User: A tryptophan stands out on one helix of this site, among leucines, isoleucines and charged side chains. The target is a MazG-like nucleotide pyrophosphohydrolase family protein, and the design is a 78-residue minibinder.

Target sequence: MSVRPPQFQDRHVSSGLNVLEYELMAERADALGRHGTKVEKALEQLRGRAEQGCSPAEREELLDLAADAVWAFFIQREICGLRDQRDIVRRYAIPKEVLARVGIVRRTGS

Starting binder: GKGLSEAEILEKMQLLMEKYEDSIIETGRNFVYDILAEDGDSEAELEAKIENIIAAKREQFAKLAYEMLVAFSERQAQ

Backbone model:
């Protein structure tokens, strides 16, 4: 099933938000905050548990949780018009091992 | 007030997906070049990473858009 053709792109896009996005402003702001908090907590847990010598299985779970949180945060930022992924990686000191996991579609569904 | 039906949510989700398609593609390519690219990646390897990232972005975007629309629907129905 085809989505909209790419050529219907941007005759009107230079004006920015449509009515739908304007009406969703509160939900976008709330989601952005929640996802940012999830990233901070997940990375804090990963770092803290690694210093405590967590098991390999526990470490894999923490990496997956962090990767899931980071991935959702990247997309939520884009929904909010914030497109500089490099800034987020730097600001949150996201480990490369976590970033390698955010691109794995093969994990299926999440 | 009243909330949105499931059909209305899916319709609005489709509009959001269509509006963000070009952005998803552009940021997906940038993400690969800026963050995931490795020394020695061939053109074919880079394009495969880009395709995978774009697909993953579409999936995650749909989930987040749905969640926001559900939350919006609940606010309208209060």

How do they meet?

Expert: The structures and binding effects described here are all inferred by computation, not observed in experiments. That tryptophan, target W71, lies along a helix with I75 and I79. The binder's second helix covers these and continues to target L24 and E27, while its first helix runs from target L20 to R86 and L99. Each step is compared with the working design, the best so far.

User: What does I53S do? Binder I53, in the second helix, rests against target W71 and G103.

Expert: It is expected to hurt, so I53 stays. Serine only grazes target W71, and is probably too small and polar to cover the ring.

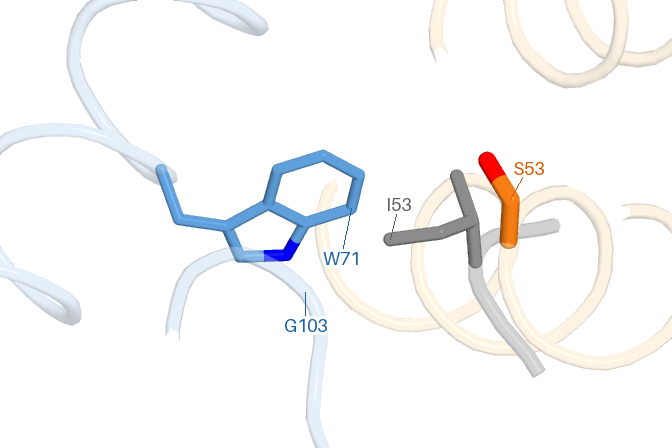
I53S beside target W71 and G103, with the old side chain gray, the new one orange and target residues blue. Throughout, dashed lines are the polar contacts of just the one model drawn; a bond that most other predictions lack is treated as absent in the text.

User: And S23W, in the first helix? The serine just brushes target R83.

Expert: This variant ranks worse and is dropped. The tryptophan lies against target R4, P5, P6, E78 and I79 and hydrogen-bonds to the R4 backbone. But the pose shifts, parting binder T27 from target E78 and binder I53 from target G103. Making room for the ring seems to cost more than its contacts return.

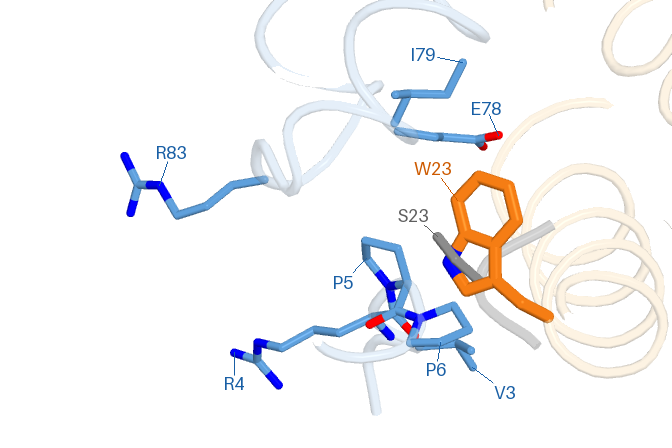
S23W with target V3, R4, P5, P6, E78, I79 and R83.

User: Binder F61, in the second helix, sits on target I75 and I79. What about F61W?

Expert: The ranking hardly moves, and F61 remains. Tryptophan keeps both contacts and reaches target E78, which loses its hydrogen bond to binder T27. The gain and loss may cancel.

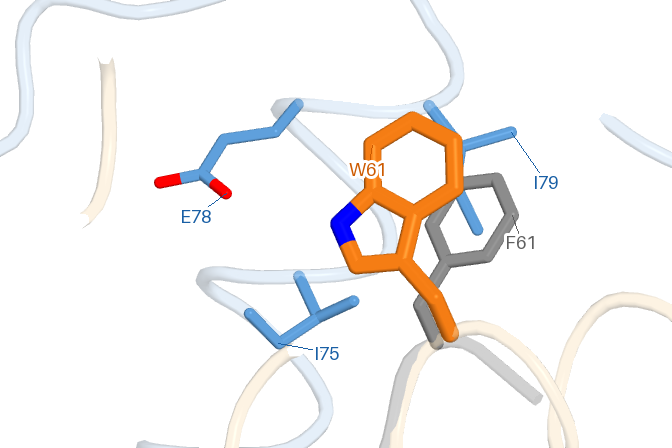
F61W with target I75, E78 and I79.

User: What if that phenylalanine, against the same two isoleucines, takes the edit F61D?

Expert: By the model, the design is far less likely to bind, and the edit is discarded. No reliable pose emerges, so there are no new contacts to read. Burying a charge against two hydrocarbon side chains is the likely problem.

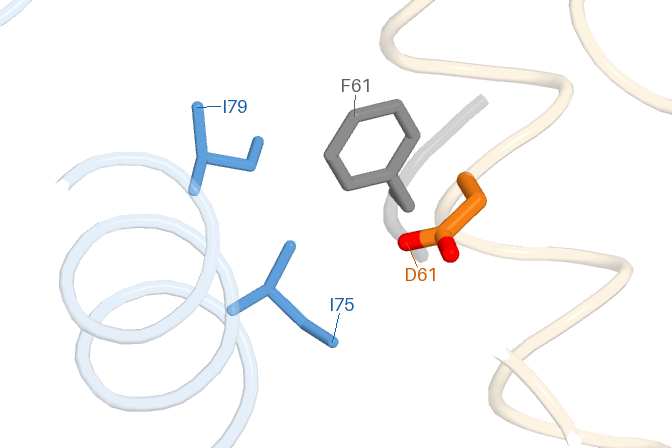
F61D with target I75 and I79.

User: Further along that helix, binder M68 touches target E27, R28 and I79. How does M68I fare?

Expert: It ranks far worse and is not kept. The binder cannot be placed with confidence. Isoleucine branches next to the backbone and may not fit where flexible methionine does.

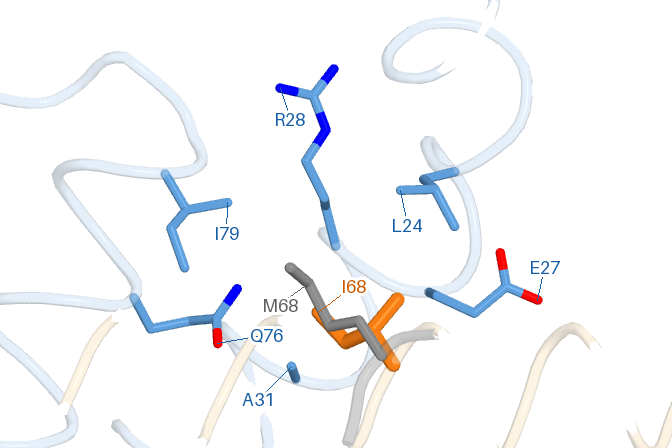
M68I laid onto the earlier design's pose, with target L24, E27, R28, A31, Q76 and I79.

User: And Q60I? This second-helix glutamine meets target W71, A72 and I75.

Expert: It is expected to make little difference, so Q60 stays. Isoleucine still touches target W71 and I75, though not A72. A more hydrophobic side chain apparently offers no net advantage here.

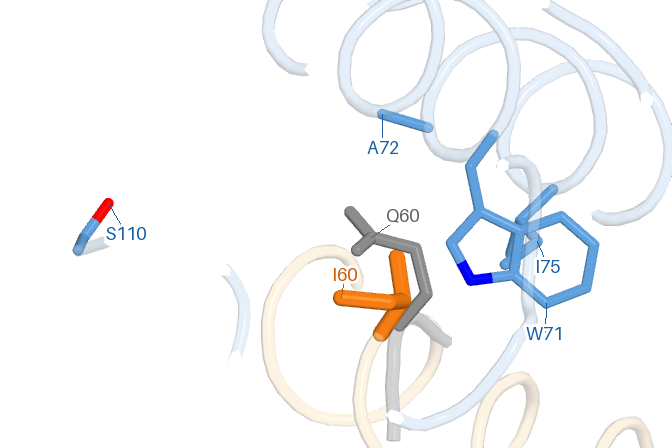
Q60I with target W71, A72, I75 and S110.

User: What about I35F+M68D? Binder I35, in the first helix, touches target L99, and binder M68 lies on target E27, R28 and I79.

Expert: The pair is expected to help, and both edits enter the working design. Binder F35 spreads across target Q85, R86, V89 and L99, while binder D68 only skims target L24, E27, R28, A31 and Q76. The backbone of binder I24 gains a hydrogen bond to target E78, and binder I53 leaves target G103. The ring's wider coverage is a plausible cause, but neither edit is tested alone, so neither can take the credit.

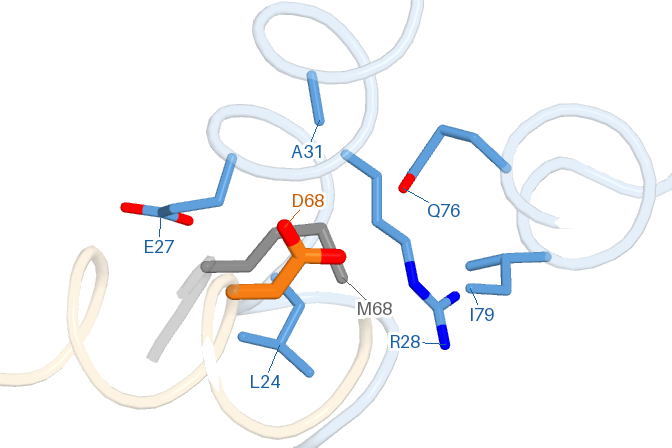
M68D with target L24, E27, R28, A31, Q76 and I79.

User: Binder F31, in the first helix, contacts target F74, Q85 and V102. What does F31L change?

Expert: The design is about as likely to bind, by the model, and F31 is retained. Leucine touches target W71, F74 and V102. Binder D34 gains a salt bridge to target R86 and binder L36 reaches target A100, but binder F35 loses target Q85 and R86, and binder I53 loses target W71. It looks like an even trade.

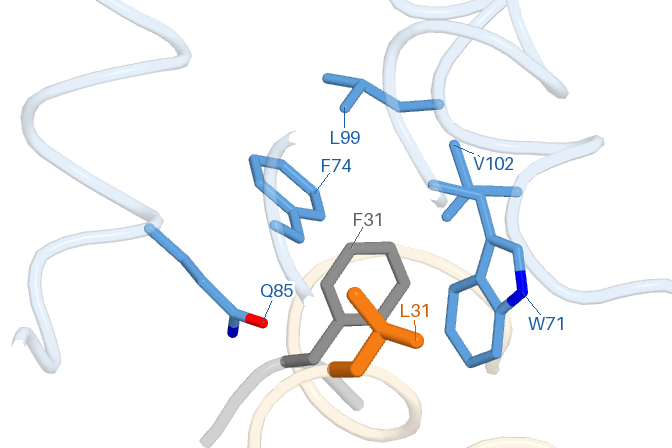
F31L with target W71, F74, Q85, L99 and V102.

User: And L69V, where the binder's second-helix leucine leans on target L24?

Expert: That is expected to hurt badly, so L69 stays. Valine makes no consistent target contact. Although a few contacts form elsewhere, binder Y20 loses its hydrogen bonds to target E21 and the I79 backbone. Valine is probably too short to reach target L24.

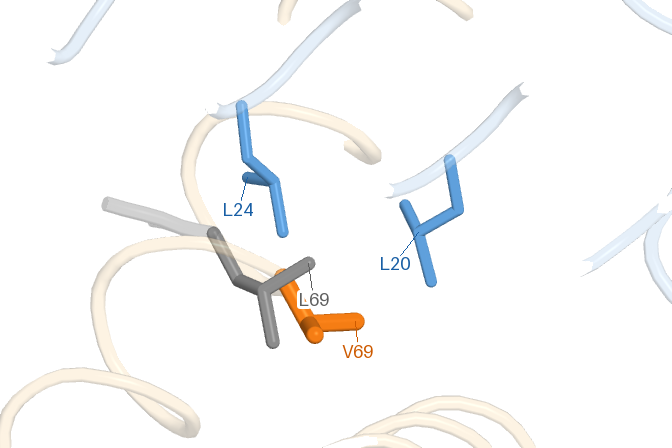
L69V with target L20 and L24.

User: How about K12Y+R75H? Binder K12, in the first helix, touches target L20. Binder R75, in the second, forms a salt bridge with target E27 and a hydrogen bond to the target E23 backbone.

Expert: Together they rank far worse, and neither is kept. The tyrosine still meets target L20. The histidine touches and hydrogen-bonds to target E27, but the salt bridge and backbone bond are gone. Losing arginine's reach and charge could explain the drop, though this step cannot separate the edits.

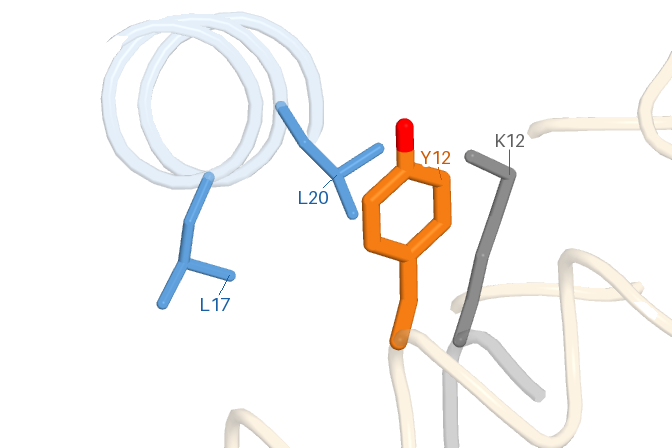
K12Y with target L17 and L20.

User: Binder D68 lightly touches target L24, E27, R28, A31 and Q76. What happens with D68H?

Expert: Binding becomes much less likely, by the model, and D68 remains. Histidine settles against target L24, while binder L69 loses that contact and binder K19 and L64 lose target L17 and A72, respectively. Taken with M68I, this suggests a tight spot that accepts flexible methionine or small aspartate, but not a ring or a branch near the backbone.

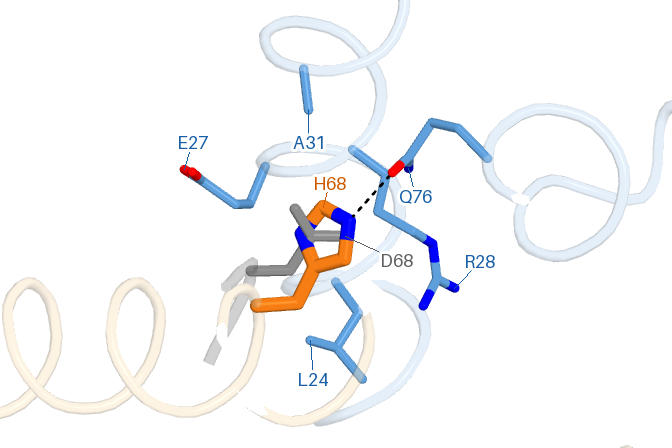
D68H with target L24, E27, R28, A31 and Q76.

User: And K57A? This second-helix lysine lies along target W71 and forms a salt bridge with target E78.

Expert: It ranks better and joins the working design. Alanine keeps the contact with target W71 without the salt bridge. The backbone of binder A56 now hydrogen-bonds to that tryptophan, binder I53 reaches target V102, and binder L64 reaches target H35, although binder I24 and T27 give up contacts with target E78. A smaller side chain may let the helix settle more comfortably against the ring.

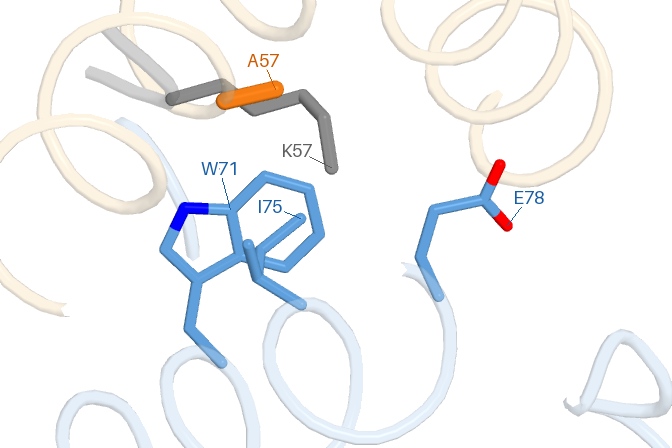
K57A with target W71, I75 and E78.

User: Binder E18, in the first helix, has no lasting contact with the target. What does E18D do?

Expert: The ranking is essentially unchanged, and E18 stays. Aspartate finds no regular partner either, so shortening this acid probably goes unfelt at the interface.

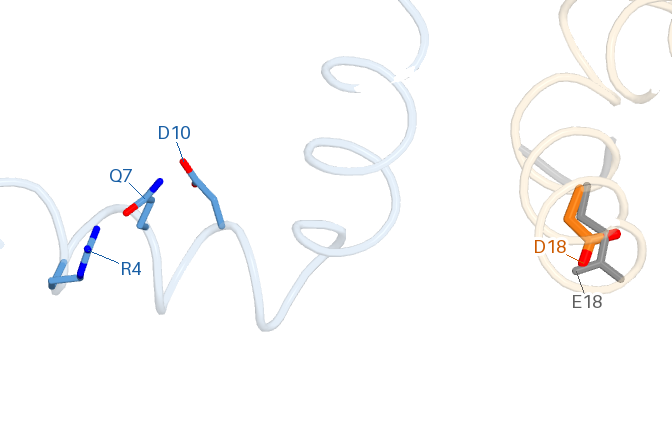
E18D with target R4, Q7 and D10.

User: What about K12R, at the binder lysine that touches target L20?

Expert: It is expected neither to help nor to hurt, so K12 is kept. Arginine touches target L20 too, presumably offering a similar hydrocarbon stem with the same charge.

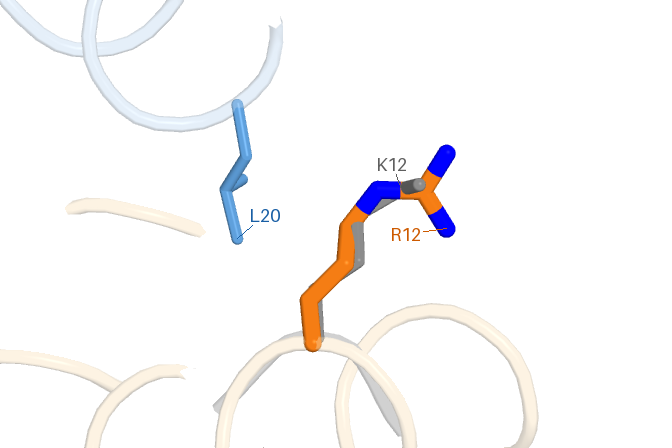
K12R with target L20.

User: And F35L+L64V? Binder F35 covers target Q85, R86, V89 and L99. Binder L64, in the second helix, meets target H35, A72, I75, Q76 and I79.

Expert: By the model, this variant is far less likely to bind, and both edits are dropped. Binder L35 holds only target V89, and binder V64 keeps target I75, Q76 and I79 but loses the others. Both smaller side chains probably leave gaps, and how the cost divides between them is unknown.

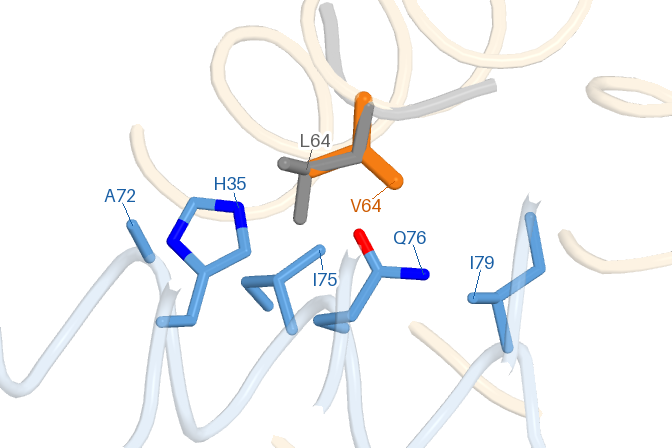
L64V with target H35, A72, I75, Q76 and I79.

User: Returning to binder L69 and its contact with target L24, how does L69Y do?

Expert: It ranks much worse, leaving L69 in place. Tyrosine touches target E23 and L24 and hydrogen-bonds to E23. However, binder D68 loses a hydrogen bond to target Q76, and binder R75 loses its bond to the target E23 backbone. With valine apparently too short and tyrosine perhaps too bulky, the position seems closely fitted to leucine.

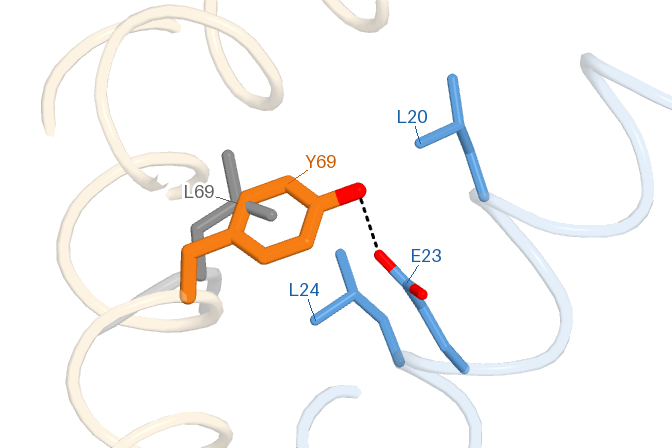
L69Y with target L20, E23 and L24.

User: In the first helix, binder K19 touches target L17 and E21, with a hydrogen bond to N18 and a salt bridge to E21. What about K19H?

Expert: It ranks about level with the working design and is not adopted. Histidine retains only target L17, and binder L16 leaves target E21. The lysine's polar links may be worth little because water competes for them.

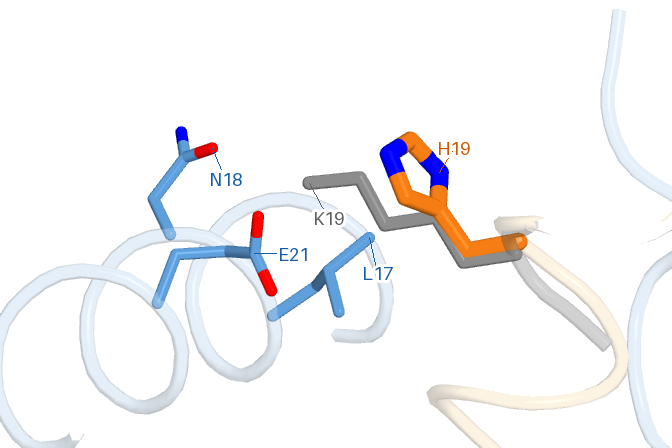
K19H with target L17, N18 and E21.

User: And A57V, where the binder's alanine touches target W71?

Expert: Little change is expected, so A57 stays. Valine touches target W71 and I75, but binder I53 and A56 lose a contact and a hydrogen bond, respectively, with the tryptophan, and binder S23 loses its hydrogen bond to target E78. Either compact nonpolar residue seems to suit this position better than lysine.

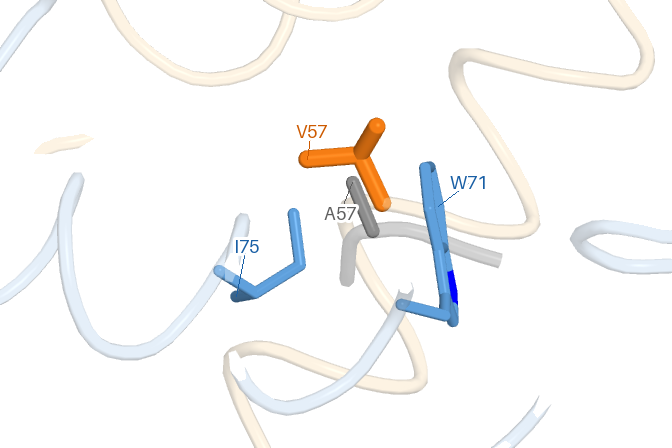
A57V with target W71 and I75.

User: Binder Y20, in the first helix, currently touches and hydrogen-bonds to target E21. What does Y20W do?

Expert: The design is more likely to bind, by the model, and the edit is carried forward. Tryptophan leaves target E21 for I79. Binder T27 and F61 now press against target E78, which loses its hydrogen bond to binder S23. A broad ring on a hydrophobic surface is plausibly worth more than the tyrosine's hydrogen bond.

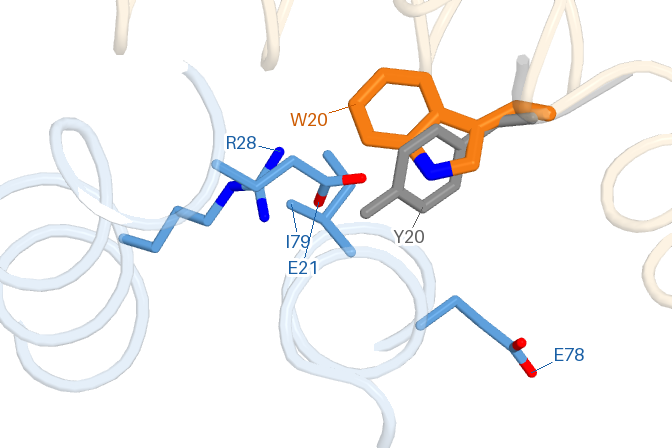
Y20W with target E21, R28, E78 and I79.

User: Which design comes out best overall?

Expert: The one carrying Y20W+I35F+K57A+M68D. It ranks far better than the start, and its interface is predicted with confidence.

Final binder: GKGLSEAEILEKMQLLMEKWEDSIIETGRNFVYDFLAEDGDSEAELEAKIENIIAAAREQFAKLAYEDLVAFSERQAQ

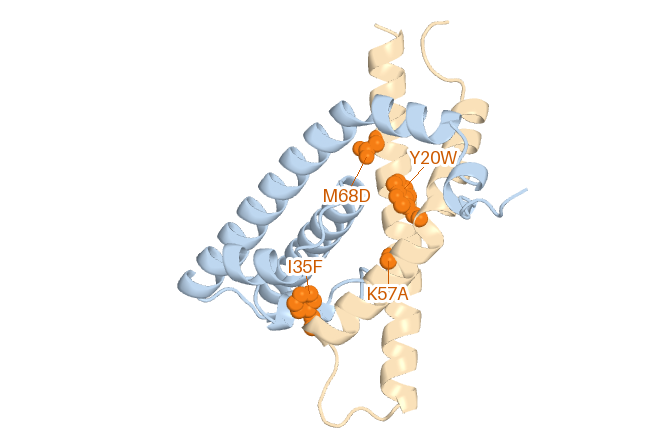
The whole final complex, with the target pale blue, the binder pale orange and side chains that differ from the start as orange spheres.

User: So what does this target want from a binder?

Expert: The predictions favor nonpolar cover over target W71, I75 and I79. On the binder, that means isoleucine at 53, alanine or valine at 57, an aromatic ring at 61 and tryptophan at 20. They also favor binder F35, spanning target Q85, R86, V89 and L99, and binder L64 beside target I75, though both are judged only in paired edits.

Around target L24, fit appears especially strict, favoring leucine at binder 69 and a small or flexible residue at 68. Binder R75 supplies a salt bridge to target E27 that may be worth keeping, again on paired evidence. Binder positions 12, 18, 19, 31 and 60 each tolerate at least one substitute.

The predictions argue against giving the binder aspartate at 61, serine at 53, tryptophan at 23, isoleucine or histidine at 68, or valine or tyrosine at 69, and against shrinking 35 and 64 together. On this target, they favor side chains that fit without dislodging their neighbors over those that merely add contacts.